Scientist: The starting design is a 65-residue minibinder against a pyrroline-5-carboxylate reductase catalytic N-terminal domain-containing protein from Pseudomonadota.

Target: MKIGIIGAGNIGATLARKLAACGHEVKLANSKNPQSIQDLANEIGVRAVTKEDAVSDVDAVILSIPFAKYPDLRQTLSHVPEKVVVIDTSNYYPGRDGAIKEVDDGKPESIWVSEQIGRPVVKAWNAVLAATLADKGQPAGSSTRIALPVAGDDPYAEAIAQDLVEDTGFTALAAGSLESSWHQQPGTPAYCTELTLPELKSALCAADKIRAPQNRDALLARFMAPGGQFTHEQIVATNRAMTA

Starting binder: MSEERKEQLREALAGFREYFGPDSKYSFLALSLLDASDDESEEVERNYQDVIALYKNMRLVFANA

Co-folded model of the target and the binder:
Amino acid sequence: MKIGIIGAGNIGATLARKLAACGHEVKLANSKNPQSIQDLANEIGVRAVTKEDAVSDVDAVILSIPFAKYPDLRQTLSHVPEKVVVIDTSNYYPGRDGAIKEVDDGKPESIWVSEQIGRPVVKAWNAVLAATLADKGQPAGSSTRIALPVAGDDPYAEAIAQDLVEDTGFTALAAGSLESSWHQQPGTPAYCTELTLPELKSALCAADKIRAPQNRDALLARFMAPGGQFTHEQIVATNRAMTA
Amino acid sequence: MSEERKEQLREALAGFREYFGPDSKYSFLALSLLDASDDESEEVERNYQDVIALYKNMRLVFANA
Repeated sequence: MKIGIIGAGNIGATLARKLAACGHEVKLANSKNPQSIQDLANEIGVRAVTKEDAVSDVDAVILSIPFAKYPDLRQTLSHVPEKVVVIDTSNYYPGRDGAIKEVDDGKPESIWVSEQIGRPVVKAWNAVLAATLADKGQPAGSSTRIALPVAGDDPYAEAIAQDLVEDTGFTALAAGSLESSWHQQPGTPAYCTELTLPELKSALCAADKIRAPQNRDALLARFMAPGGQFTHEQIVATNRAMTA
Repeated sequence: MSEERKEQLREALAGFREYFGPDSKYSFLALSLLDASDDESEEVERNYQDVIALYKNMRLVFANA
């Protein structure tokens, strides 16, 4: 299908590479201009485009920008046909994004995103570390395949997002409504813990709305403490331990 | 310090400024190491390794970094 990606950080670039390798027509944009990402686009085999072109004549738009920047996309998305699926990959970190009172008071992150950009969204790929996404995809049917949650309110948009998650080498789990998507937010057992499908189902049920932001902030403080050196596996293990 | 290490510090500084702001302790630490780049002390070497590790940890932890 035709896919536009806004955001050329680790997740966005990895999604562009993997989805293009599956035969999707991928356009990649950032907040600046196509020239600033032209070398990256050439390296991974996709088109570098403007944000406006990334959302034109596409079946789906994947948003992979810092959470606090989502209000800036409202104008870019304002004329995109309603049938175009919009996928939100973002996570809220108040230490990075600044405090956002509505979200701190319990509004699910992707409900806030949907309101800011004026569009329904599907939440997907928010709960995977960039290195997991890049390196740990497996073929369908593998018993050790990592599962990722997909949350949304439109069955058509959810089915598209689930198919794209599968294309990236992960088992898609229908994780419920956008209102319940807080179950996959930072600091929950489902978040960046590299779980199989049965484990992910249990982890989503075990999420604690009060503990999750406390866990999120404690994990960030630990990972960003002076002298901290963590392997990928240690980050996953620490996420699991904190959210247990 | 080598030009390669200076470029790594500039990349880390840009990332810290983007994710935590120009006034964050991470941004100041990276900038102070660039200002002290000709000092070969064990303290500067340890601080360099700490900043690079912090930048790598930041990149690994943030799903949409």

How does it sit?

Colleague: All structures and binding outcomes here are computed predictions, not assay measurements. The binder's Phe20, Tyr26, Leu54 and Met58 gather from three helices around target Met224. Nearby, binder Asn57 hydrogen bonds to the target backbone at Phe223 and Gly228. The binder's tail, a loop spanning residues 62 to 65, reaches target Tyr93, Asn10 and Ile11.

Scientist: With that design as the reference, what does L54Y+M58Y do?

Colleague: Computed binding goes down. Both original side chains, on the binder's third helix, lie against target Met224. Two tyrosines may be too bulky there, but the variant has no reliable pose to confirm it.

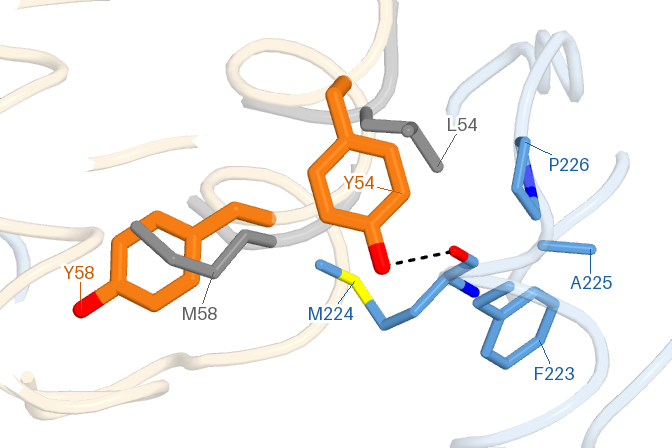
L54Y+M58Y near target Met224 and Ala225, with old side chains gray, new ones orange and target residues blue. Dashes in these pictures mark polar contacts in a single prediction; the text follows the consensus of the predictions, so the two can differ.

Scientist: And N57W+F62I?

Colleague: That pair is expected to hurt. Tryptophan lacks the amide that binder Asn57 offers the target backbone, and isoleucine replaces a tail ring touching target Tyr93 and Leu220. Either could matter, as the variant's placement is uncertain.

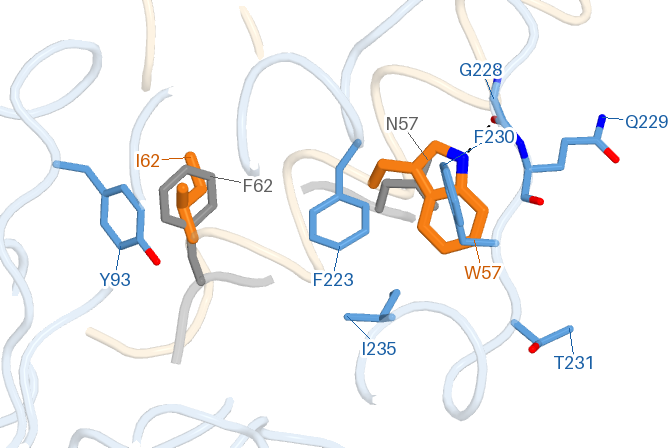
N57W+F62I with target Tyr93, Phe223 and Gly228.

Scientist: What about K56H+V61F?

Colleague: The modelled interaction gets much stronger, making this the reference. On the binder's third helix, Lys56 has no steady partner, whereas His56 rests against target Gln229 and hydrogen bonds to the Phe230 backbone. Binder Phe61 extends valine's contact with target Phe223 to Tyr93, Leu219 and Leu220, plausibly burying more nonpolar surface. Either swap could drive the gain, which comes despite binder Arg59 losing its bond to target Asn10.

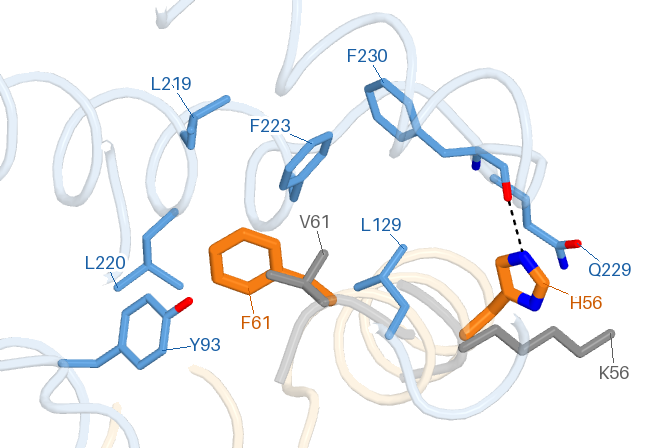
K56H+V61F with target Tyr93, Leu220, Phe223, Gln229 and Phe230.

Scientist: How does L60M+A63H fare?

Colleague: It is predicted to be neutral, so the reference stays. Binder Met60 keeps leucine's contact with target Ile235 and adds His232. In the tail, Ala63 only grazes the target, while His63 hydrogen bonds to target Asn91, Tyr191 and the backbone of Asn126 and Val128. The contacts don't explain why nothing is gained.

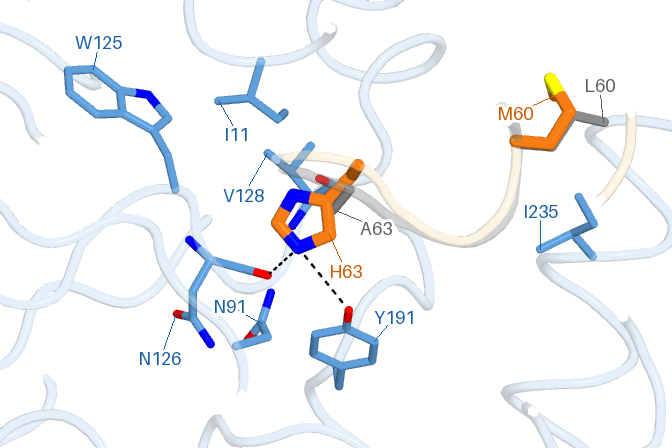
L60M+A63H with target Asn91, Asn126, Tyr191 and Ile235.

Scientist: What happens with Y26I+A63I?

Colleague: Computed binding drops sharply. Tyr26, on the binder's second helix, leans on target Met224, and the shorter isoleucine finds no lasting contact. Binder Ile63 meets target Asn10, where alanine brushes Ile11. Uncovering the methionine is a plausible cost, though the tail swap may contribute.

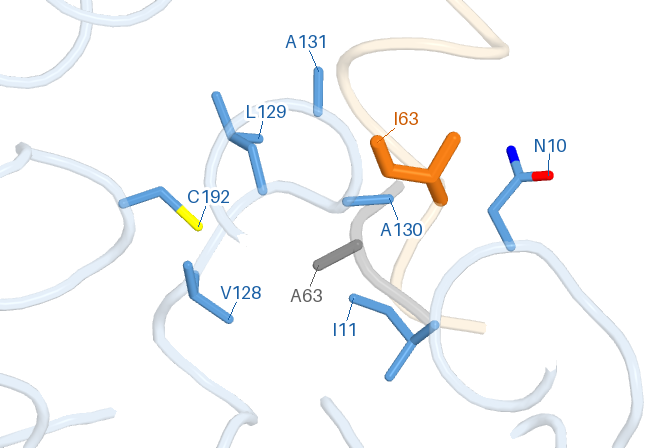
A63I with target Asn10, Ile11 and Leu129.

Scientist: And the round with F20Y+R59M?

Colleague: It is expected to reduce affinity. Either ring at binder position 20 touches target Arg96 and Met224, and either residue at 59 only skims target Asn10. The swaps add a hydroxyl and remove a positive charge, but the contacts reveal no cause.

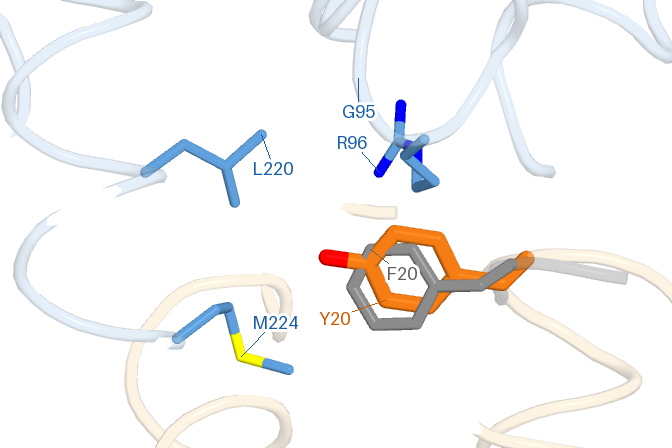
F20Y with target Arg96 and Met224.

Scientist: What does Y19Q+F62L do?

Colleague: Computed binding goes up, and both swaps join the reference. On the binder's first helix, Gln19 keeps tyrosine's contact with target Arg96 and adds a hydrogen bond, its amide being a natural acceptor for arginine. Binder Leu62 retains target Tyr93 but gives up phenylalanine's contacts with Arg96 and Leu220. Elsewhere, the binder's Arg59 backbone bonds to target Asn10 and its Asn64 to target Thr89, so new polar contacts may outweigh lost packing.

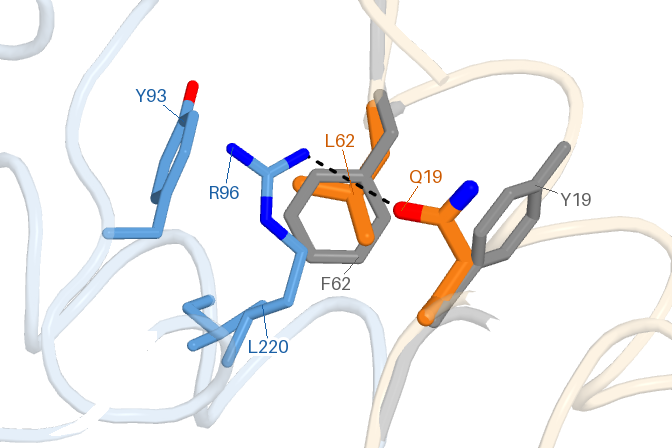
Y19Q+F62L with target Tyr93, Arg96 and Leu220.

Scientist: How about L60Y+A65E?

Colleague: That is predicted to be strongly deleterious. Binder Tyr60 reaches target Ala131 and His232 as well as Ile235, and Glu65 settles against target Pro66, which alanine only brushes. However, the hydrogen bonds from binder Gln19 and Arg59 disappear, suggesting that the larger residues disturb the surrounding fit.

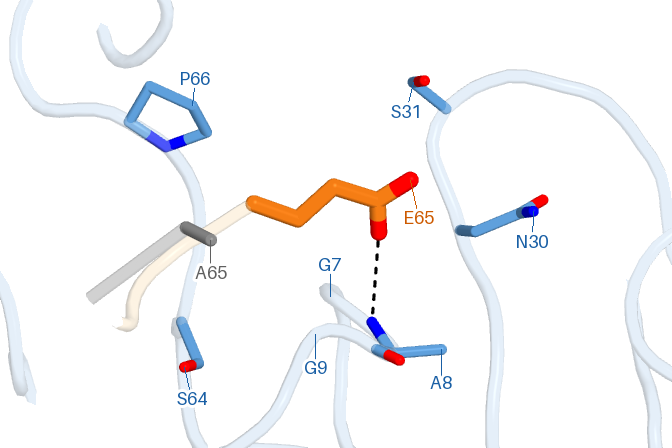
A65E with target Gly9, Ser64 and Pro66.

Scientist: And H56D+A65L?

Colleague: The modelled interaction gets weaker. Binder Asp56 loses histidine's bond to the target Phe230 backbone and hardly reaches Gln229. Binder Leu65 moves against target Arg96, whose hydrogen bond with binder Gln19 is lost. Either broken bond might account for the decline.

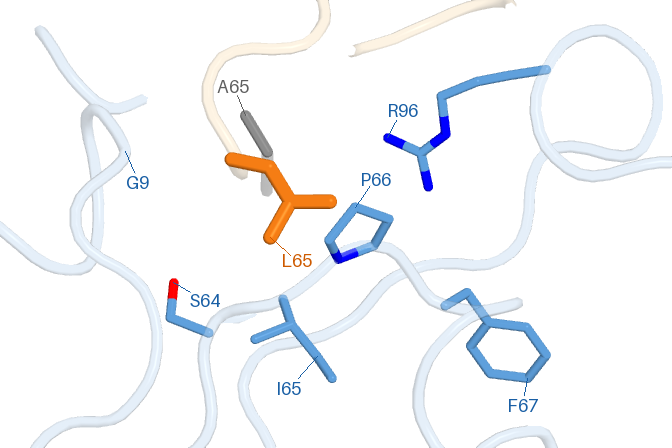
A65L with target Pro66 and Arg96.

Scientist: What comes of Y26L+L60K?

Colleague: It is expected to hurt badly. In the reference, binder Tyr26 both touches target Met224 and hydrogen bonds to its backbone, a bond leucine's side chain cannot make. Lysine brings a charge to where binder Leu60 meets nonpolar target Ile235. Both explanations are tentative, since no dependable pose emerges.

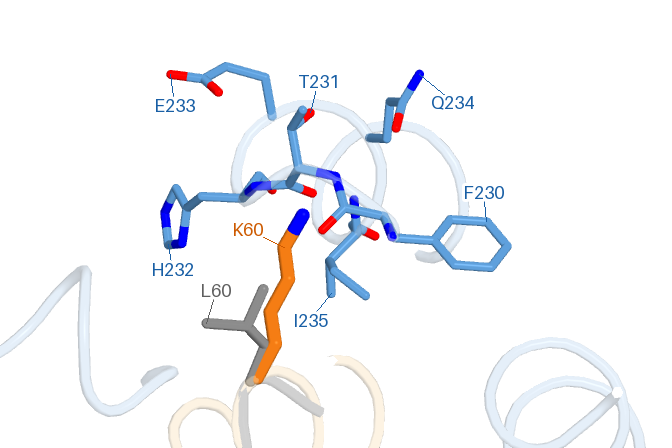
L60K, overlaid on the earlier design's pose, with target His232 and Ile235.

Scientist: What about F61V+A63H?

Colleague: This pair is expected to enhance affinity and is carried forward. Back to valine, binder position 61 keeps only target Phe223 from its broad hydrophobic patch. But where Ala63 simply touches target Ile11, His63 hydrogen bonds to target Asn91 and the backbone of Thr89, Asn126 and Val128, while its own backbone pairs with Asn10 and Ile11. Histidine can both donate and accept hydrogen bonds, which suits this polar site. It also features in the neutral round, so any benefit probably depends on its neighbours.

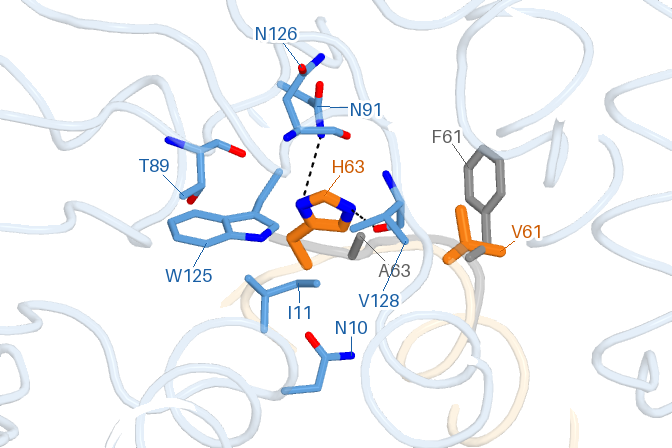
F61V+A63H with target Asn10, Ile11, Thr89, Asn91 and Asn126.

Scientist: How does D50R+A65E compare?

Colleague: Computed binding goes far down. Position 50, on the binder's third helix, only skirts target Pro226 with either charge. Binder Glu65 forms a salt bridge with target Arg96, but the backbone bonds from binder positions 63 and 65 to target Asn10 vanish, as does the bond from binder Tyr26 to target Met224. The salt bridge apparently cannot repay those losses.

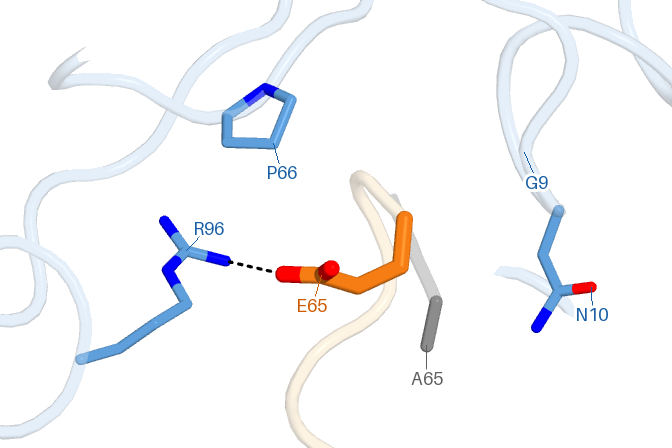
A65E with target Asn10 and Arg96.

Scientist: And H56R+L60Y?

Colleague: The modelled interaction becomes much weaker. Binder Arg56 keeps the bond to target Phe230 but loses histidine's packing against Gln229. Binder Tyr60 touches more than leucine does and bonds to target His232, yet binder Asn57 lets go of target Phe230, and binder His63 loses its bond to target Asn10. Both rounds containing Tyr60 fare poorly, hinting that its rigid ring shifts the binder, though neither isolates it.

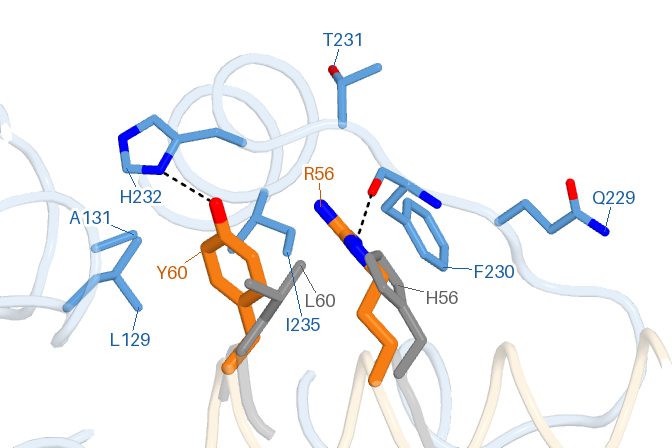
H56R+L60Y with target Gln229, Phe230, His232 and Ile235.

Scientist: What does N57Y+A65Y give?

Colleague: It is expected to reduce affinity greatly. Binder Asn57 hydrogen bonds to the target backbone at Phe223, Gly228 and Phe230, and binder Ala65 pairs backbones with target Asn10. Tyrosines may crowd these close approaches, but the variant cannot be placed with confidence.

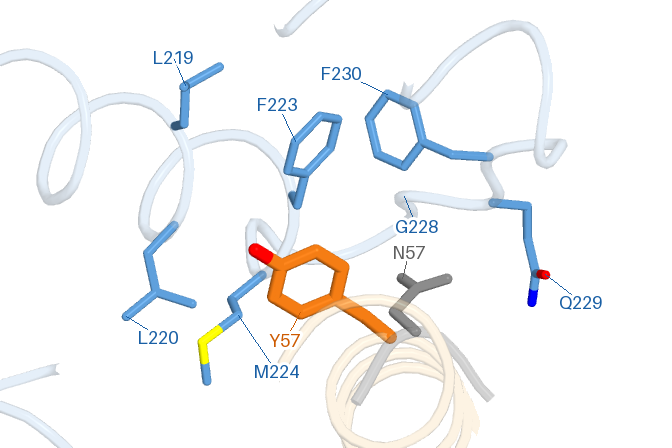
N57Y with target Phe223, Gly228 and Phe230.

Scientist: And L33T+L60M?

Colleague: That is predicted to be beneficial and becomes the reference. Position 33, on the binder's second helix, has no steady target contact before or after. Flexible Met60 adds target His232 to leucine's Ile235 contact, while binder Phe20 gains target Gly95 and binder Asn57 gains target Gln229. Methionine is the visible candidate, but it also appears in the neutral round, and Thr33 could act indirectly.

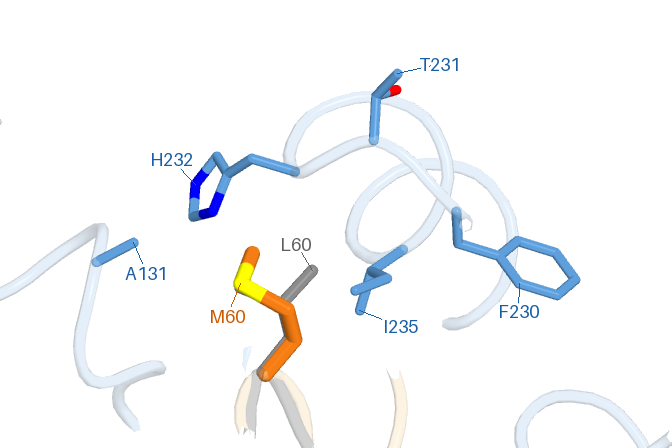
L60M with target His232 and Ile235.

Scientist: Which design comes out best overall?

Colleague: The one carrying Y19Q+L33T+K56H+L60M+F62L+A63H, whose computed binding is far stronger than the start's and whose interface is confidently predicted.

Final binder: MSEERKEQLREALAGFREQFGPDSKYSFLALSTLDASDDESEEVERNYQDVIALYHNMRMVLHNA

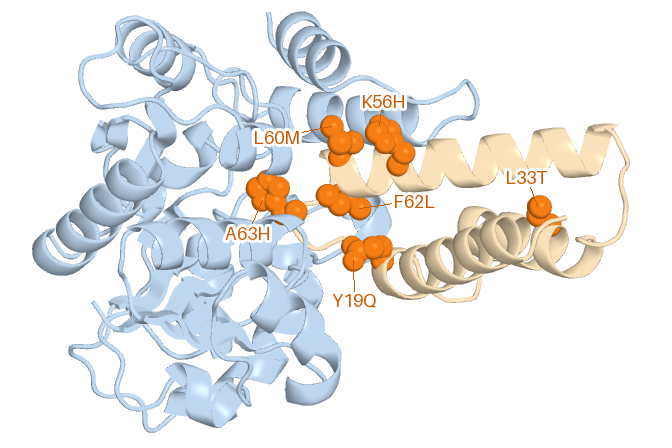
The final complex, with the target pale blue, the binder pale orange and side chains that differ from the start as orange spheres.

Scientist: So what does this target want from a binder?

Colleague: The predictions favor surrounding target Met224 with binder Phe20, Tyr26, Leu54 and Met58, while His56 and Asn57 hydrogen bond to the nearby target backbone. They favor a flexible nonpolar side chain at binder position 60, an amide at 19 facing target Arg96, and modest hydrophobic residues at 61 and 62 alongside His63 in its polar site. The tail does best ending in a small alanine.

They disfavor variants with tyrosine or lysine at 60, aromatics at 57, aliphatic residues at 26 or larger residues at 65. Because the swaps come in pairs, each preference is an inference. Across the series, the predictions tend to favor preserving hydrogen bonds to the target backbone over adding bulk or a salt bridge.